User: How does an antibody grip a site made largely of loops, where exposed backbone and polar side chains mix with a few hydrophobic ones? The target is a STAS-like domain-containing protein from Bacteroides.

Target sequence: MYMIKLYDVMSGRDFPDAGRHLHDLMVDNANSDKIIINLDGVSLLPSMFLNVSIGRFIDRYGVEYLKRKISFINITKSQAERMKEYIDRYSN

Starting antibody Fv: VH: EVQLQQSGTVLARPGTSVKMSCKASGYTSTYAVAHWVKQRPGQGLEWIGSIDLYNGLLNYKQKFKGKAKLTAVTSASTAYMEVNSLTNEDSAVYYCTRQEMRRPRTYWGQGTLVTVSA VL: DIQMTQTTSSLSASLGDRVTIGCRASQDVEGLLNWYQQKPDGAVRLLIYYASNLASGVPSRFSGSGSGTHFSLTISNLEQEDIGTYFCHQSLAFPYTFGSGTKLEIK

The predicted pose of the binder on its target:
């Protein structure tokens, strides 16, 4: 199990750079049985950020792999709805 | 609910430095970023950089790297900006802002006027 | 850098008018577009965040709209206190940037 504190990914970076960094962390730790993304302190998830992180991960590994491998904690209801909506649009 | 009080007007000579402060009052959140903004007389707003008040990480617009230095003392709820090697081009009003990262709130200080004269 | 363009540098209107101020971004800013009001005395406050959300304490006669690269701020029932300069601002990517401002005067 590998934990990613999203605030630390975003702090000091703009959204494009943060998205690329998150993607790299997910890929580098894909051998873990689970990757946990902690959203404490993070409010917005722009499409730019999601495209270069979650979307790029889906492009590489597929949506079913993402759903099995990635989970989120400290996520608000609205953020969870945003994420589900994003992932659903990326897949059939 | 948060008010930002900036330090007073500075009259400075070329080649010197100025350090200005921005003190937050009221309840402040754990996750916040202080930004600094420059406005020359009759001009628009220009972002200088930011300091993450939770972890101290810095970002500067390229032209201000080495020119401006951002610091903070979190226990005193105060952010600072030092501008070095002052020239006439540094004469401006400097604003601090506090952006809360968990909620979409941004507060502005009243501005600090810096006048650089030969 | 993302350039923010406000083609109207000043605008003159009468009390009670509806005015609209435009802003264009050089690339899609994902709705991370904010509007600030600078009063004549220099005081700045947030009016609109994320393109269309009214900031706390801001009168409901202010509204924001737009997406992608085209945004606008609308002031209905213009009041004397609305004199000032209005700036759009993008907070998607460094360096964060402002439009050049639109000065609003009451005739």

Advisor: It has to cover the hydrophobic groups while giving buried polar ones hydrogen-bond partners. Here the heavy chain faces target Y7, S11 and D40–S43, and the light chain faces target R13–F15 and L44–M48. Numbering is sequential along each chain. All structures and mutation effects here are computed predictions, not measurements.

User: The first round is light-chain S91N, where serine grazes target F15. Does it favour binding or disfavour it?

Advisor: It is predicted to favour it greatly, and joins the working design. Asparagine also just grazes F15, but light-chain Y50 gains contacts with target P46 and S47, and heavy-chain M101 adds a backbone hydrogen bond to target S43. The effect may be indirect, through loop positioning.

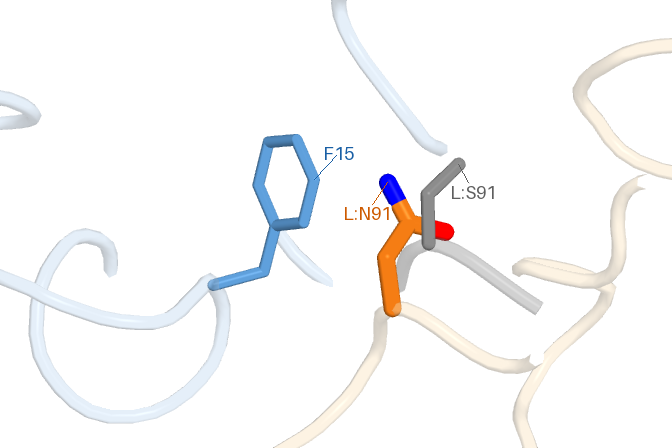
Light-chain S91N near target F15, with the old side chain gray, the new one orange and target residues blue. Each close-up shows one of several predicted models, with close polar atoms joined by dashes; the description keeps to bonds found in a majority of the models.

User: Heavy-chain D52 hydrogen-bonds to target Y7 and S11 and rests against Y7. Would D52S make the binder worse or better?

Advisor: Worse, the prediction says. Serine keeps only the S11 bond, and heavy-chain Y31 loses target D40. Serine is probably too short to bridge both partners.

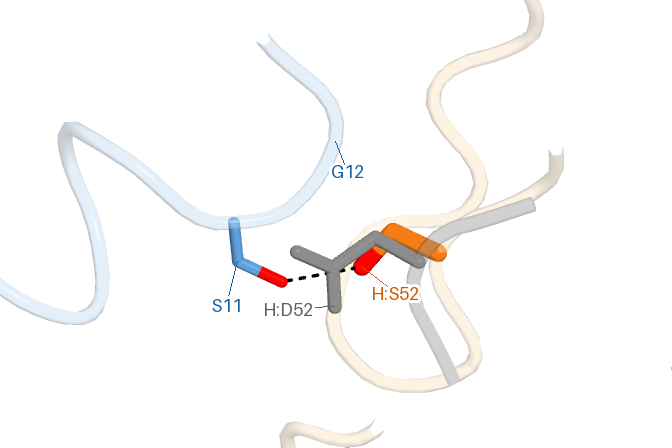
Heavy-chain D52S near target S11 and G12, with the old binder laid onto the new pose.

User: Light-chain L32 lies against target F15 and P46. With L32K, would the complex be more or less stable?

Advisor: Much less stable, by prediction, with no reliable bound arrangement. A charged amine probably suits those nonpolar rings poorly.

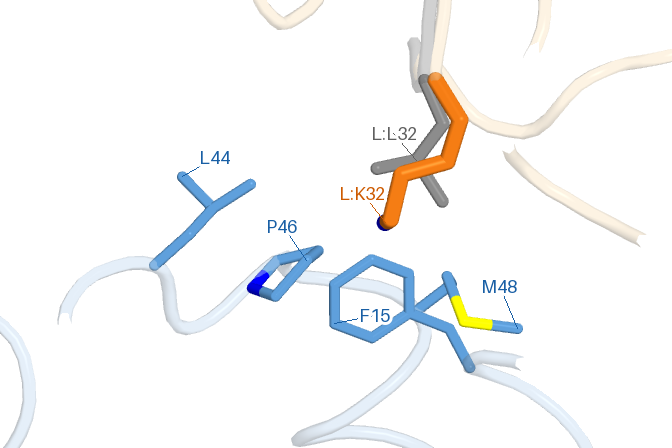
Light-chain L32K laid onto the earlier pose, near target F15, L44, P46 and M48.

User: Heavy-chain V33 only brushes target Y7. I need a binder at least as good as the working design. Does V33W clear that bar?

Advisor: No, it is predicted to fall far short. Tryptophan reaches target S11, but the light-chain Y50 and heavy-chain M101 contacts gained in the first round disappear. Its bulk may unseat the antibody.

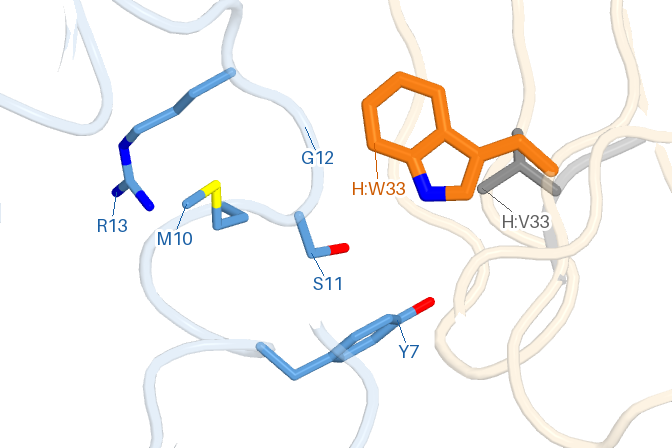
Heavy-chain V33W near target Y7, M10 and S11.

User: Heavy-chain R102 sits against target G41. Does R102P hurt binding?

Advisor: Yes, badly in the prediction, which finds no dependable pose. Proline removes a positive charge near target D40 and constrains the backbone of CDR-H3; either could matter.

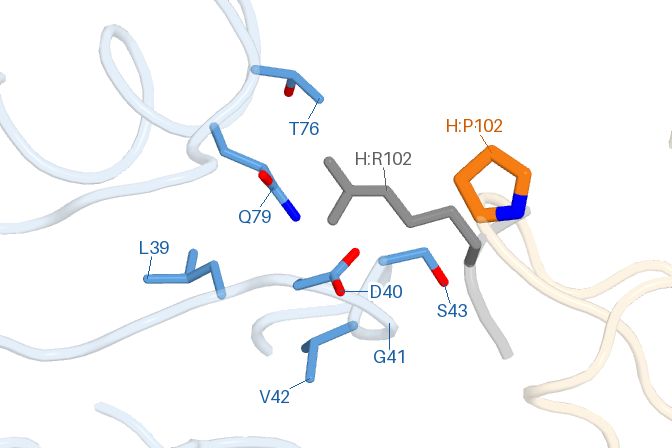
Heavy-chain R102P laid onto the earlier pose, near target D40, G41 and S43.

User: Back at light-chain L32, against target F15 and P46, does binding get worse or better with L32V?

Advisor: Much worse, most likely. Valine touches both residues, but light-chain Y50 loses its bond to target S47, and light-chain L92 loses target P16. Hydrophobicity alone seems insufficient here.

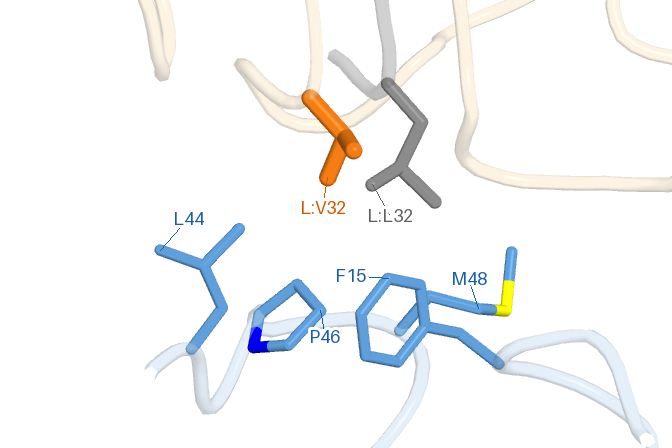
Light-chain L32V near target F15, L44, P46 and M48.

User: Heavy-chain D52L replaces the aspartate bonded to target Y7 and S11. Does it favour binding or disfavour it?

Advisor: Neither, it seems from the prediction, so aspartate stays. The pose shifts: leucine meets target S11 and G12, heavy-chain M101 reaches target M10, and heavy-chain Y31 leaves target D40 and G41. New packing may offset the lost hydrogen bonds, as serine could not.

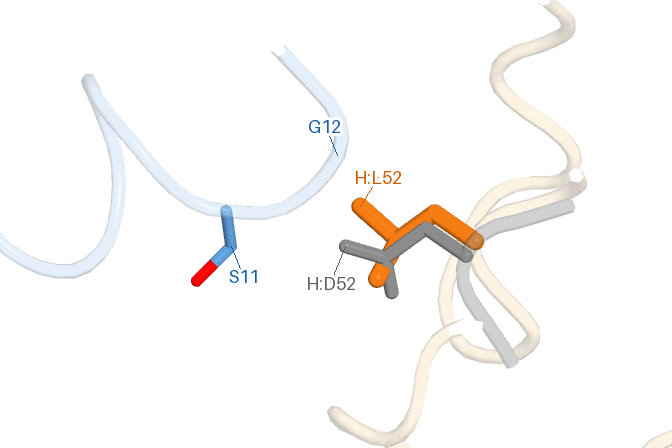
Heavy-chain D52L near target S11 and G12, with the old binder laid onto the new pose.

User: Heavy-chain N55 hydrogen-bonds to target S11. Would N55T make the binder worse or better?

Advisor: Worse, as modelled. Threonine keeps that bond and presses against target Y7 and S11, yet heavy-chain M101 loses a bond to target S43, and light-chain Y50 loses target P46 and S47. A snugger local fit may cost contacts elsewhere.

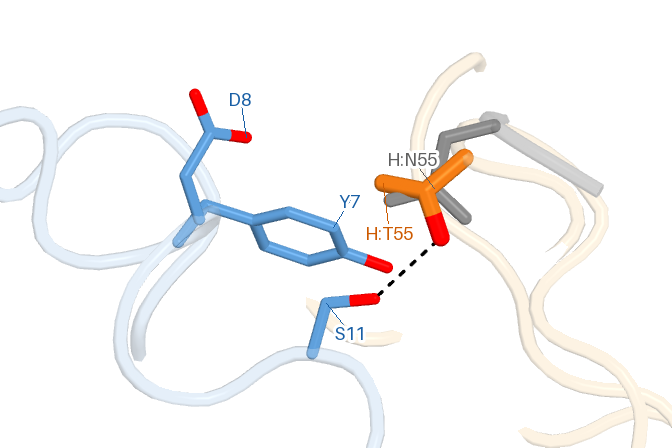
Heavy-chain N55T near target Y7, D8 and S11.

User: Light-chain F94 lies along target G12, R13 and D14, its backbone bonded to D14. Would F94Y make the complex more or less stable?

Advisor: Far less stable, by prediction, with no trustworthy pose. The added hydroxyl may lack room or a partner against this loop.

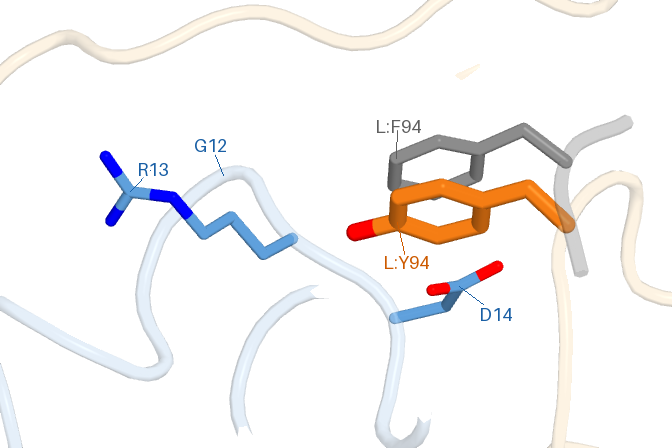
Light-chain F94Y near target G12, R13 and D14.

User: Light-chain L32Y puts a ring where leucine meets target F15 and P46. Does it at least match the working design?

Advisor: No, it is expected to fall far short, and no convincing pose emerges. Tyrosine is probably too large for the space leucine fills.

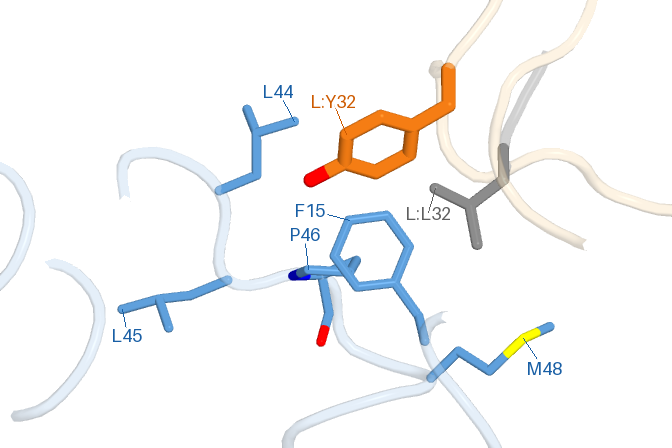
Light-chain L32Y near target F15, L44, P46 and M48.

User: Heavy-chain E100 makes no lasting contact with the target. Does E100D hurt binding?

Advisor: No, it is predicted to help, and the working design now carries it alongside light-chain S91N. Aspartate makes no lasting contact either, so contacts don't explain the gain. The shorter acid might help shape CDR-H3.

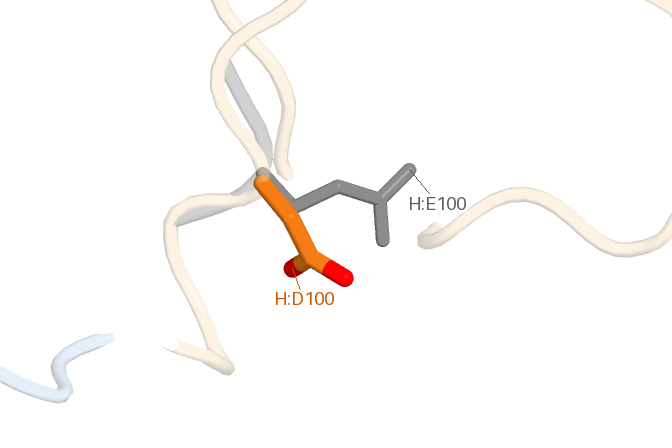
Heavy-chain E100D, with no target residue close enough to draw.

User: Light-chain Y50 covers target L44 and P46 and hydrogen-bonds to the backbone of S47. Does binding get worse or better with Y50A?

Advisor: Much worse, most likely. Alanine keeps none of these contacts. Tyrosine seems to suit this spot by offering both a ring for the nonpolar surface and a hydroxyl for the backbone.

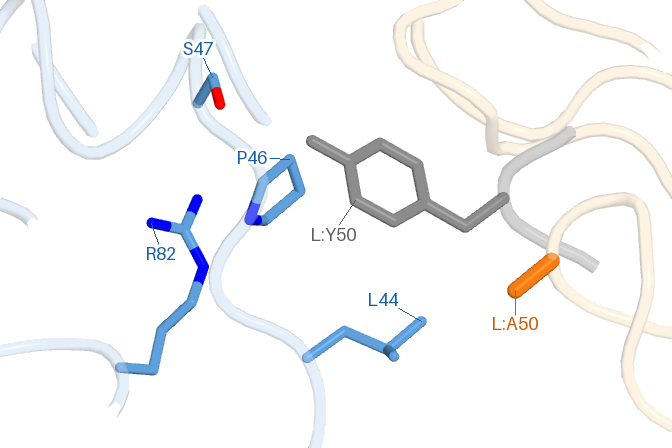
Light-chain Y50A near target L44, P46, S47 and R82.

User: With heavy-chain E100D in place, D52 still bonds to target Y7 and S11. Does heavy-chain D52S now favour binding or disfavour it?

Advisor: It disfavours it again, in the prediction. Serine holds only S11, and although heavy-chain Y54 gains target D8, heavy-chain Y31 loses target D40 and G41. That exchange apparently doesn't pay.

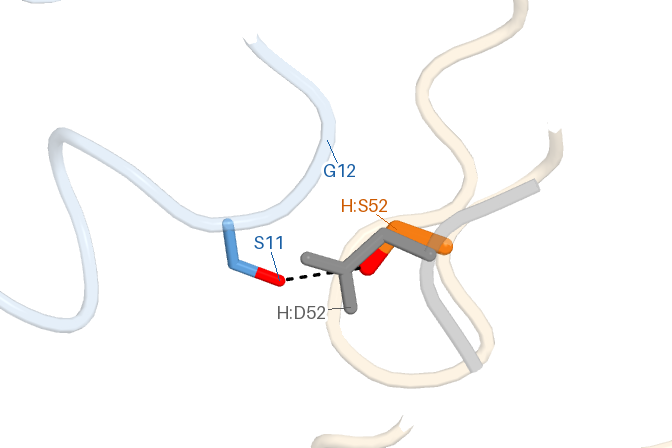
Heavy-chain D52S near target S11 and G12, with the old binder laid onto the new pose.

User: Light-chain N91 grazes target F15. Would returning to serine with N91S make the binder worse or better?

Advisor: Much worse, as computed. Serine grazes F15 too, so contacts leave the difference unexplained, but asparagine's predicted advantage holds with or without heavy-chain E100D.

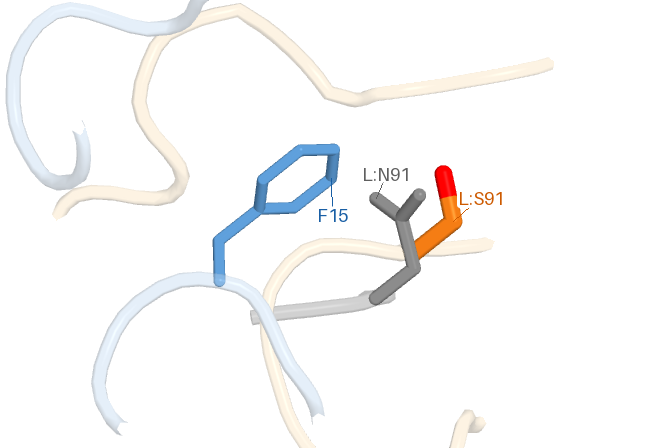
Light-chain N91S near target F15.

User: Light-chain L32I swaps the leucine on target F15 and P46 for its isomer. Would the complex be more or less stable?

Advisor: Much less stable, by prediction. Isoleucine keeps both contacts and adds target L44, but heavy-chain M101 loses its bonds to target S43, and light-chain Y50 loses P46. Like valine, it branches next to the backbone, which suggests that leucine's exact shape matters.

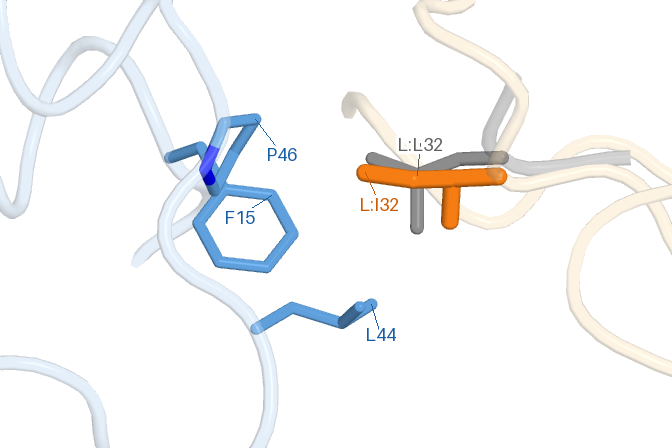
Light-chain L32I near target F15, L44 and P46, with the old binder laid onto the new pose.

User: Heavy-chain N59 hydrogen-bonds to the backbone of target G12. Does N59E at least match the working design?

Advisor: No, it is predicted to fall far short. Glutamate merely skims G12, and light-chain Y50 loses its bond to target S47. An amide can donate a hydrogen bond to a backbone carbonyl and a carboxylate cannot, which may be the reason.

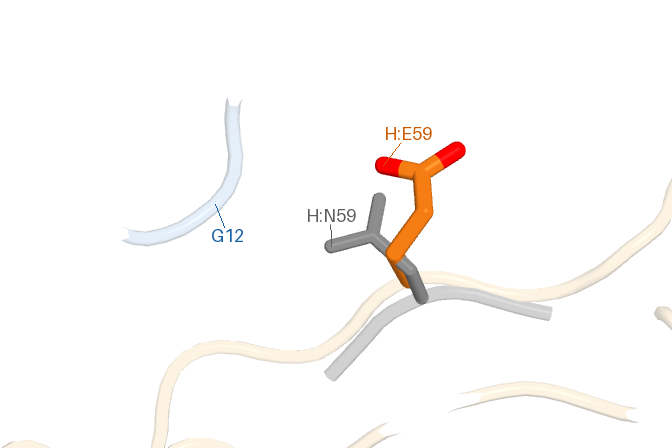
Heavy-chain N59E near target G12.

User: Heavy-chain R103 just brushes target S43. Does R103N hurt binding?

Advisor: Yes, severely, the prediction says. Asparagine makes no lasting target contact. Losing so faint a touch hardly explains the drop; arginine may support the loop's shape or charge balance.

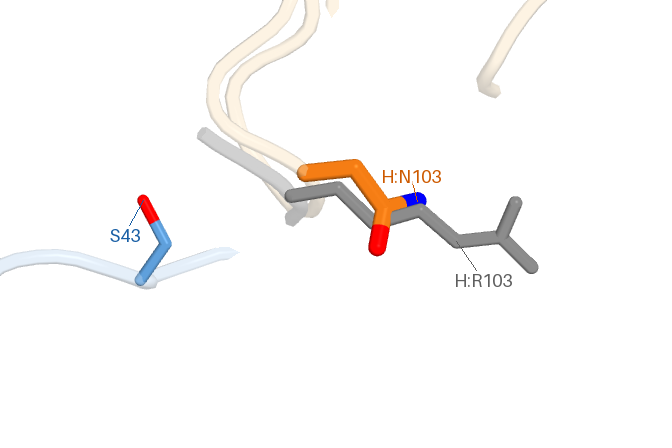
Heavy-chain R103N near target S43.

User: Which design comes out best overall?

Advisor: The one with light-chain S91N and heavy-chain E100D, predicted to bind far better than the start, with a confidently modelled interface.

Final sequence: VH: EVQLQQSGTVLARPGTSVKMSCKASGYTSTYAVAHWVKQRPGQGLEWIGSIDLYNGLLNYKQKFKGKAKLTAVTSASTAYMEVNSLTNEDSAVYYCTRQDMRRPRTYWGQGTLVTVSA VL: DIQMTQTTSSLSASLGDRVTIGCRASQDVEGLLNWYQQKPDGAVRLLIYYASNLASGVPSRFSGSGSGTHFSLTISNLEQEDIGTYFCHQNLAFPYTFGSGTKLEIK

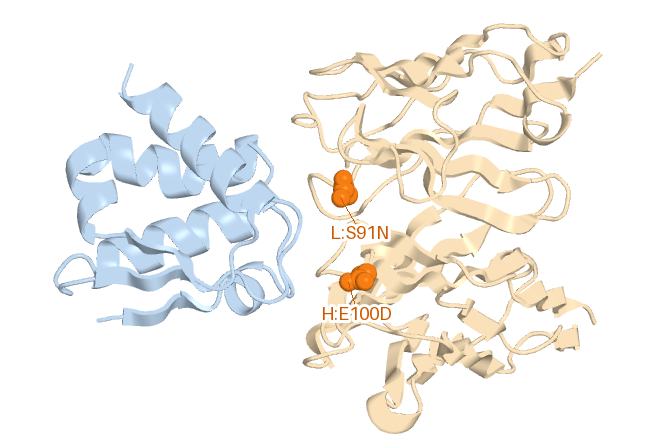
The final complex, with the target pale blue, the binder pale orange and the side chains that differ from the start as orange spheres.

User: What does this target want from a binder?

Advisor: On the light chain, the predictions favour closely fitted nonpolar side chains: L32 against target F15 and P46, F94 along target R13 and D14, and Y50 over target L44 and P46, bonding to the backbone of S47.

On the heavy chain, they favour hydrogen-bonding groups of the right reach: D52 for target Y7 and S11, N55 for target S11, and N59 for the backbone of target G12. Leucine at heavy-chain 52 does about as well in a shifted pose. Heavy-chain Y31, Y54 and M101, none of them mutated, surround target Y7, and heavy-chain R102 forms a salt bridge with target D40 in the final model.

Light-chain N91 and heavy-chain D100 and R103 are also preferred, despite little or no target contact.

The predictions argue against every replacement tried for light-chain L32, even its isomer, and against trimming light-chain Y50 or adding a hydroxyl to light-chain F94. On the heavy chain, they disfavour tryptophan at 33, serine at 52, threonine at 55, glutamate at 59, proline at 102 and asparagine at 103.